The target was the RNA-binding protein Hfq from Pseudomonas syringae pv. tomato.

Target sequence: MSKGHSLQDPYLNTLRKEKVGVSIYLVNGIKLQGTIESFDQFVILLKNTVSQMVYKHAISTVVPVRPIRLPSATDADGADAEPGNA

Starting antibody Fv, numbered sequentially along each chain: VH: QVQLVQSGAEVKKPGASVKVSCKASGYTFTSSIIHWVRQAPGQGLEWMGYIHPRFNYAEYNQKFKDRVTMTRDTSTSTVYMELSSLRSEDTAVYYCARLDPKDMSLDYWGQGTLVTVSS VL: DVVMTQSPLSLPVTLGQPASISCRSSQSLLDSDGNNLLHWFQQRPGQSPRRLIYKASNRDSGVPDRFSGSGSGTDFTLKISRVEAEDVGVYYCSQSLQPLLTFGGGTKVEIK

Modelled complex:
């Protein structure tokens, strides 16, 4: 899975809406686990026993505990991606 | 232009509380995190915590966790830091600073609020 | 937590001479895009801190080009090529790789 701009859009939103458990691996080797409570352009709020904020730039990879189905696998792969970095 | 304007200096007795305000302008208030940093006389910078106004979510330095509360009011674009059970060692200048989401660094700082705790 | 260590703590320097300040972190400050999330701040006497260098080597707007930042990973340096009287103050490094910010202890630059 990708962590770049795809982490901001349908992928993260699907994980959040379906409450899919995730493992988030940080660039410093730390592994975090929980569900995505909310997110914006630069942070993810991850929830397990407590909530914690994770900077997207510190994430190496996000691994869901189960496969997820993206909203569209067709011509919308880049067309509906909003360039949220402004 | 971005500005962070803090409330005025305060003199407090040990055991009291202080609430410092930081009014933001010149940017979308909910798009950035606000950090609080203090500096005791003649000493370095000490990080106290942050608040993310969009999520109304705060995390604190463990040293202050039981005595500090950070809140915000989106209608006035203002964050607050309240420190309770004051001690003389809490005498310091308290700064708010914005974390720039593009550079992930503290690009604008408030003017500072001196809090003096004396018996 | 990320520990930031600055040296020296005090740096007396002759006007017009170079100054060099070291900052070392307890872990790498490289983010997922290869940026070093290490920043330098200047605090002149009686003033708030001011951003000087961000992401290790980028000068903030209005910062003279005699200031430069370098380094990567865990070892970083702030250099002033020719110290001027207005450069007196305390310099701090800080990291923003993690939400819990940490600062170096500061380096006081003064004219001897």
């Amino acid at each position: 899975m990708s962590k770049g701009h795809s982490l901001q859009d349908p992928y993260l939103n699907t994980l959040r809406k379906e409450k899919v458990g995730v493992s988030i691996y940080l660039v410093n080797g730390i592994k975090l686990q929980g569900t995505i409570e909310s997110f914006d352009q630069f942070v993810i709020l991850l929830k397990n026993t407590v909530s914690q904020m994770v900077y997207k730039h510190a994430i190496s990879t996000v691994v869901p505990v189960r496969p997820i189905r993206l909203p569209s696998a067709t011509d919308a792969d880049g067309a509906d991606a909003e360039p949220g970095n402004a | 232009q971005v500005q962070l304007v803090q409330s005025g200096a305060e003199v407090k007795k040990p055991g009291a509380s202080v609430k410092v305000s930081c009014k933001a302008s010149g940017y979308t208030f909910t798009s950035s995190i606000i950090h609080w940093v203090r500096q005791a006389p003649g000493q370095g910078l000490e990080w106290m915590g942050y608040i993310h106004p969009r999520f109304n979510y705060a995390e604190y330095n463990q040293k202050f966790k039981d005595r500090v509360t950070m809140t915000r009011d989106t209608s006035t674009s203002t964050v607050y830091m309240e420190l309770s059970s004051l001690r003389s060692e809490d005498t310091a200048v308290y700064y708010c600073a914005r974390l720039d989401p593009k550079d992930m660094s503290l690009d604008y700082w408030g003017q500072g609020t001196l809090v003096t705790v004396s018996s | 937590d990320v520990v930031m260590t600055q040296s020296p703590l005090s740096l007396p320097v002759t006007l017009g001479q170079p100054a060099s300040i070291s900052c070392r972190s307890s872990q790498s400050l490289l983010d997922s895009d290869g940026n070093n999330l290490l920043h330098w701040f200047q605090q002149r006497p009686g003033q708030s801190p001011r951003r000087l260098i961000y992401k290790a080597s980028n000068r903030d707007s209005g910062v003279p080009d005699r200031f430069s930042g370098s380094g990567s990973g865990t070892d970083f340096t702030l250099k002033i090529s020719r110290v001027e009287a207005e450069d007196v103050g305390v310099y701090y490094c800080s990291q923003s790789l993690q939400p819990l910010l940490t600062f170096g202890g500061g380096t006081k630059v003064e004219i001897k």

Nothing was measured experimentally; all structures and binding effects were computational predictions.

## Candidate 1

Heavy M104Y and light P99F enlarged residues flanking target Y55. The methionine also touched target H57, and the proline target M53. The predicted outcome was a steep decline in binding from the starting design, which remained the reference. No reliable pose emerged. Crowding was a possible cause, but neither mutation could be blamed alone.

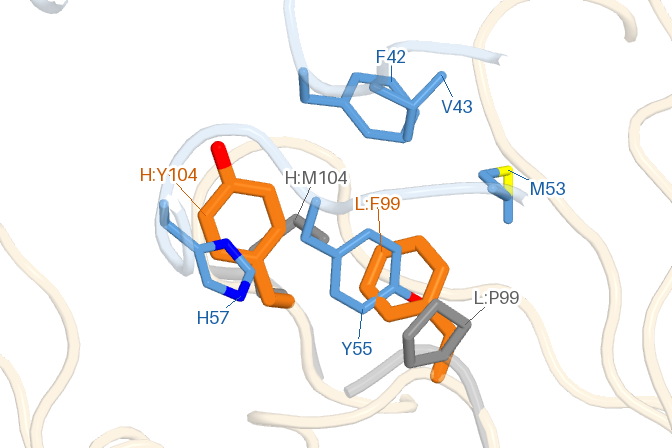
Heavy M104Y and light P99F laid onto the reference pose, with old side chains gray, new ones orange, and target M53, Y55 and H57 blue. Dashes in these pictures mark polar contacts in a single prediction; some don't hold up in repeat predictions, and the text doesn't count them.

## Candidate 2

Heavy H52I replaced a histidine that hydrogen-bonded to target D40 and touched M53. Light L97T replaced a leucine lying against target V27 and A58, its backbone bonded to H57. In short, the prediction was much worse. The binding mode was unresolved, but losing either the polar bond or the hydrophobic cover could have been responsible.

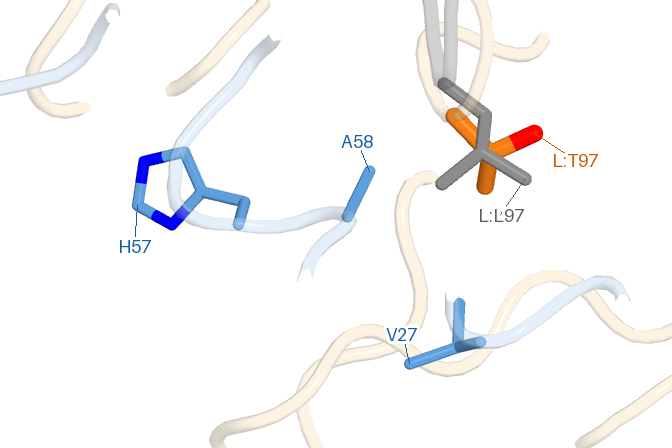
Light L97T beside target V27, H57 and A58.

## Candidate 3

Heavy M104H changed the residue against target Y55 and H57, while light L30I changed one that only grazed target V27. Together they sharply weakened predicted binding, leaving no dependable pose. The more polar histidine was the likelier cause, given the leucine's marginal contact.

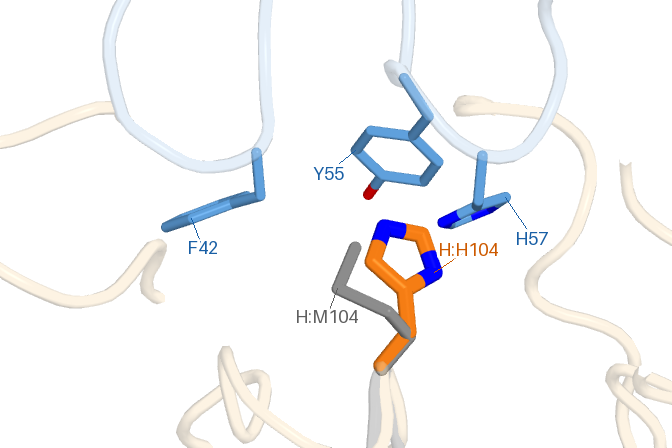
Heavy M104H laid onto the reference pose near target F42, Y55 and H57.

## Candidate 4

Heavy M104S alone shortened the side chain resting on target Y55 and H57. Carrying it, the antibody was predicted to bind far more weakly than the reference. It could not be placed with confidence, but a small, polar serine presumably left those rings without methionine's nonpolar cover.

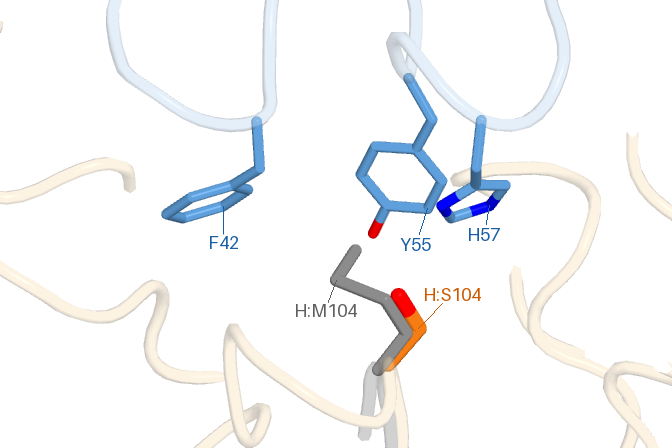
Heavy M104S laid onto the reference pose near target F42, Y55 and H57.

## Candidate 5

Heavy Y57R replaced a tyrosine that lay across target L45, S51 and M53 and hydrogen-bonded to the S51 backbone. The computed outcome was essentially no change, so the reference stayed.

Arginine only brushed target S51, and light L37 and S96 lost their contacts with target H57. Heavy F55 newly reached target L45, perhaps compensating in part.

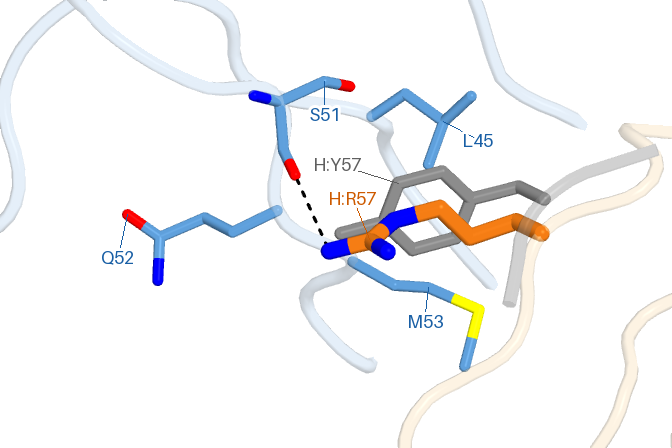
Heavy Y57R beside target L45, S51, Q52 and M53.

## Candidate 6

Heavy P101N altered a contact with target F42, and light S32N replaced a serine hydrogen-bonded to the backbone of target H57. In a word, the prediction was better, and this candidate became the reference.

Heavy N101 still touched target F42. Light N32 kept the bonds to target H57, packed against S2 and H57, and added bonds to the backbone of K56 and I59. Its longer amide plausibly reached groups that serine could not, though the heavy mutation may also have contributed.

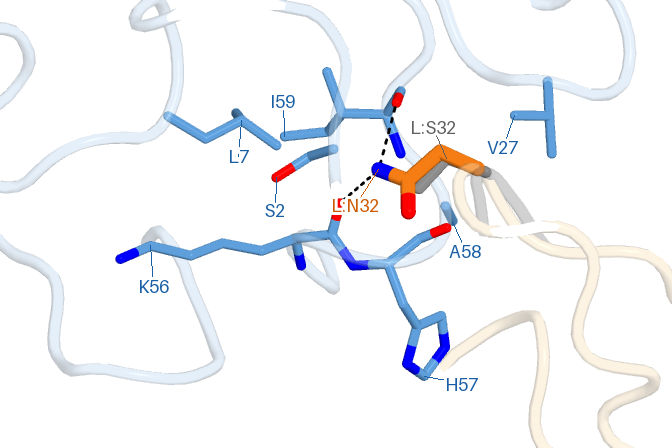
Light S32N beside target S2, K56, H57 and I59.

## Candidate 7

Heavy H35F changed a residue at the fringe of target Y55, and light N32T removed the amide bonded to target K56, H57 and I59. The pair weakened predicted binding and was dropped.

Heavy F35 remained peripheral. Light T32 touched target V27 and stayed bonded to H57, but lost K56 and I59, a likely cost of its shorter reach. Light P99 also traded contact with target M53 for a backbone bond to Y55.

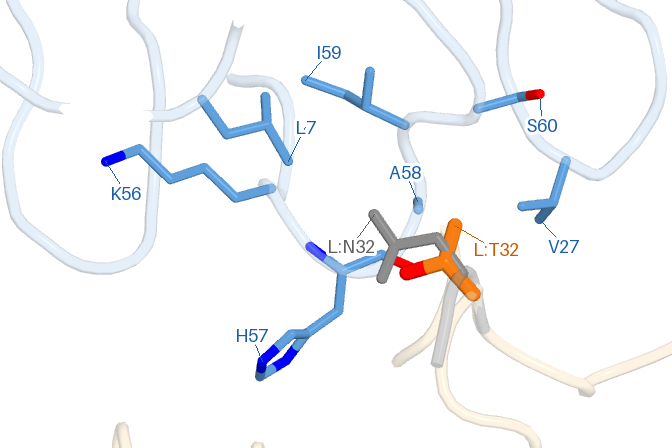
Light N32T beside target V27, K56, H57 and I59.

## Candidate 8

Heavy Y50E replaced a ring resting on target M53, while light D33T changed a residue without a persistent target contact. With both, the antibody was expected to be a far weaker binder than the reference. No trustworthy pose was found. A charge beside nonpolar target M53 seemed the likelier problem, although it was not tested separately.

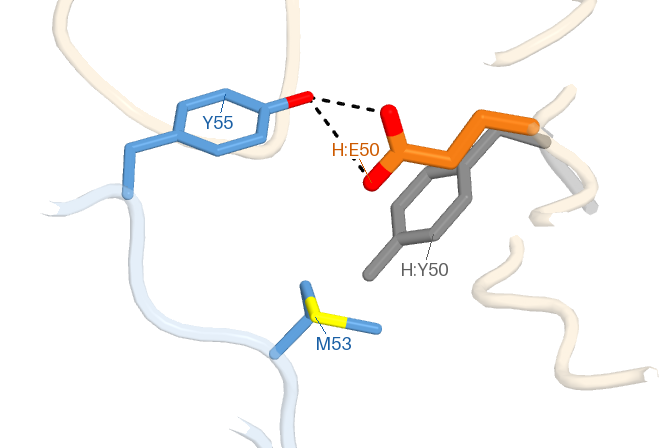
Heavy Y50E beside target M53 and Y55.

## Candidate 9

Heavy Y57F removed the hydroxyl from a tyrosine that now covered target L45, S51, Q52 and M53 and bonded to the S51 and Q52 backbone. The predicted outcome was an improvement, and the mutation joined the reference.

Phenylalanine kept the packing without the hydrogen bonds. Those bonds may not have repaid the cost of stripping water from the hydroxyl.

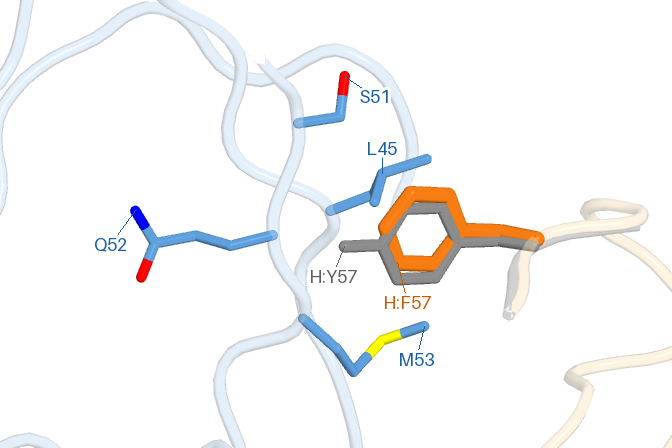
Heavy Y57F beside target L45, S51, Q52 and M53.

## Candidate 10

Light N32L replaced the asparagine that touched target H57 and bonded to the backbone at K56, H57 and I59. Put briefly, predicted binding was far worse.

Leucine met target V27, but only its backbone bond to H57 survived, and light L97 lost its own bond to that histidine. Because leucine and asparagine are similar in size, this suggested that the site needed the amide's polarity.

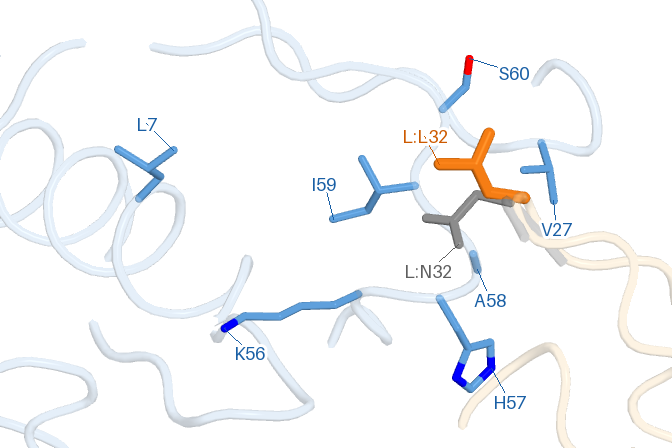
Light N32L beside target V27, K56, H57 and I59.

## Candidate 11

Heavy F55D replaced a ring spread over target S38, F39, D40, V43, L45 and M53. Its modelled effect was to weaken binding greatly, and no convincing pose remained. Aspartate probably gave up the broad packing while bringing a like charge near target D40.

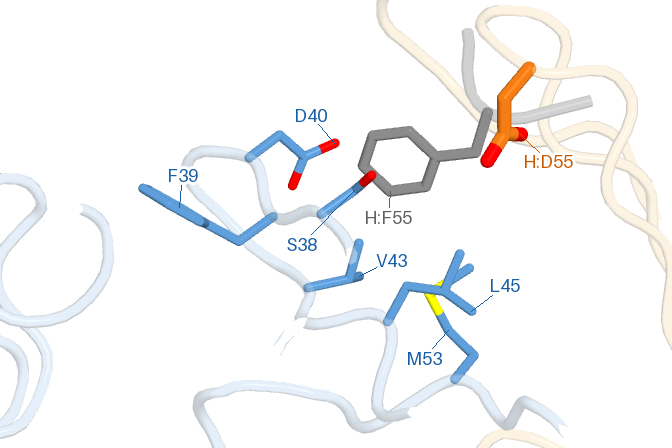
Heavy F55D laid onto the reference pose near target S38, F39, D40, V43, L45 and M53.

## Candidate 12

Light Q98L changed a glutamine that skimmed target N28 and Y55, and light L100R changed a leucine with no lasting target contact. Carrying both, the antibody was predicted to be a stronger binder, and it became the reference.

Light L98 made only faint contacts with target L26, N28, Y55 and A58, light R100 found no steady partner, and heavy E59 lost its bond to the target M53 backbone. These contacts did not explain the gain.

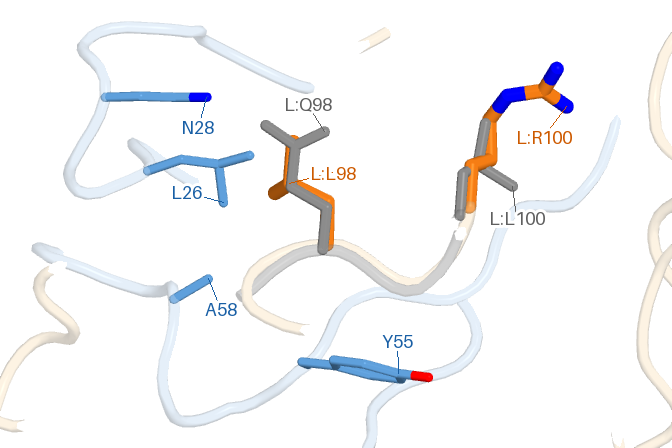
Light Q98L and L100R with target L26, N28, Y55 and A58.

## Candidate 13

Heavy M104P put a rigid ring in place of the methionine against target Y55 and H57. The computed outcome was little change, and the reference kept methionine.

Proline packed only against target H57. Its nonpolar ring, or its restraint on the loop, may have supplied what serine lacked.

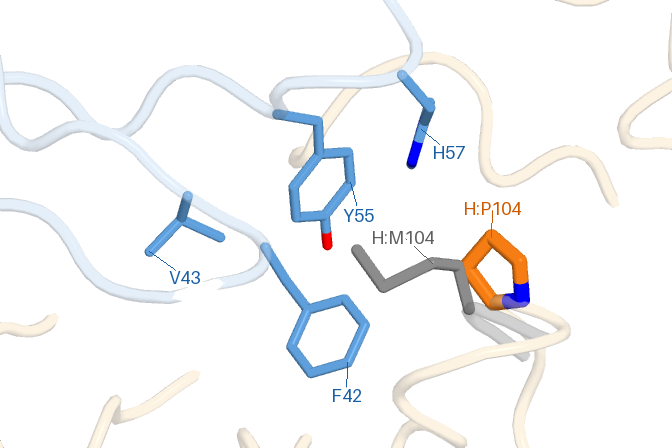
Heavy M104P beside target F42, V43, Y55 and H57.

## Candidate 14

Heavy F55Q removed the ring covering the patch around target F39 and V43, and light P99W enlarged the residue against target M53 and Y55. The computed verdict was much worse, with no well-defined pose. Lost packing, crowding by tryptophan, or both could have accounted for it.

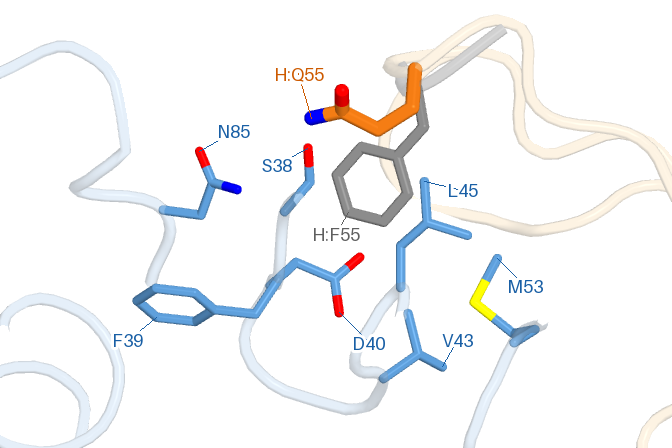
Heavy F55Q laid onto the reference pose near target F39, D40, V43, L45 and M53.

## Candidate 15

Heavy F57N replaced the ring on target L45, S51, Q52 and M53, while heavy M104W replaced the methionine on target Y55 and H57. Together they left predicted binding about as it was, and neither was kept.

Heavy N57 still touched target L45 and M53 and bonded to the S51 backbone. Heavy W104 covered target F42 and V43 as well as Y55 and H57. Among other shifts, target D40 lost its bond to heavy H52 but formed a salt bridge with heavy R54. Gains and losses may have cancelled.

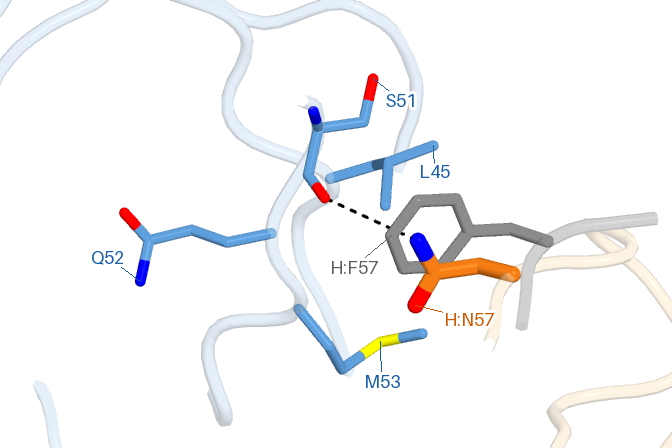
Heavy F57N beside target L45, S51, Q52 and M53.

## The final design

Candidate 12 was the best overall, with predicted binding far better than the start. It carried heavy Y57F and P101N with light S32N, Q98L and L100R.

Final sequence: VH: QVQLVQSGAEVKKPGASVKVSCKASGYTFTSSIIHWVRQAPGQGLEWMGYIHPRFNFAEYNQKFKDRVTMTRDTSTSTVYMELSSLRSEDTAVYYCARLDNKDMSLDYWGQGTLVTVSS VL: DVVMTQSPLSLPVTLGQPASISCRSSQSLLDNDGNNLLHWFQQRPGQSPRRLIYKASNRDSGVPDRFSGSGSGTDFTLKISRVEAEDVGVYYCSQSLLPRLTFGGGTKVEIK

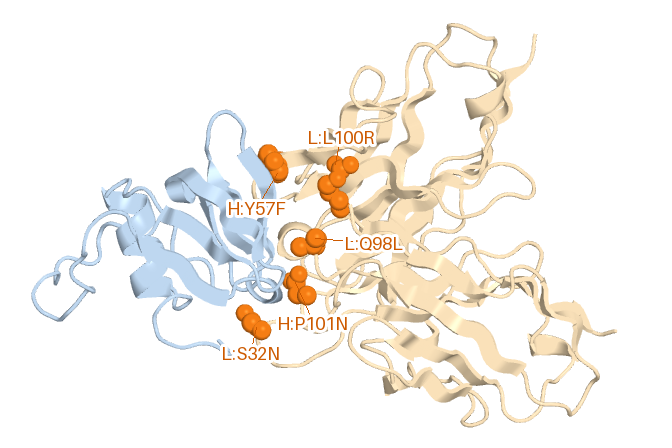
The final complex, with Hfq pale blue, the antibody pale orange and the mutated side chains as orange spheres.

## What the predictions favored

The predictions favored aromatic rings at heavy 50, 55 and 57 over the strand surface around target V43, L45 and M53, with heavy H52 bonded to target D40. Heavy 57 was the most forgiving of these, and phenylalanine did best there.

Around target Y55 and H57, they favored a largely nonpolar residue at heavy 104: methionine, proline or, in one pairing, tryptophan. Light L97 and P99 supplied neighboring packing, while asparagine at light 32 suited the target backbone from K56 to I59. Heavy N101 and light L98 and R100 arrived in favorable pairs, so their separate value remained unknown.

The clearest choices to avoid were serine at heavy 104, aspartate at heavy 55 and leucine at light 32. Paired mutations also argued, less firmly, against a charge at heavy 50 and bulky rings at light 99.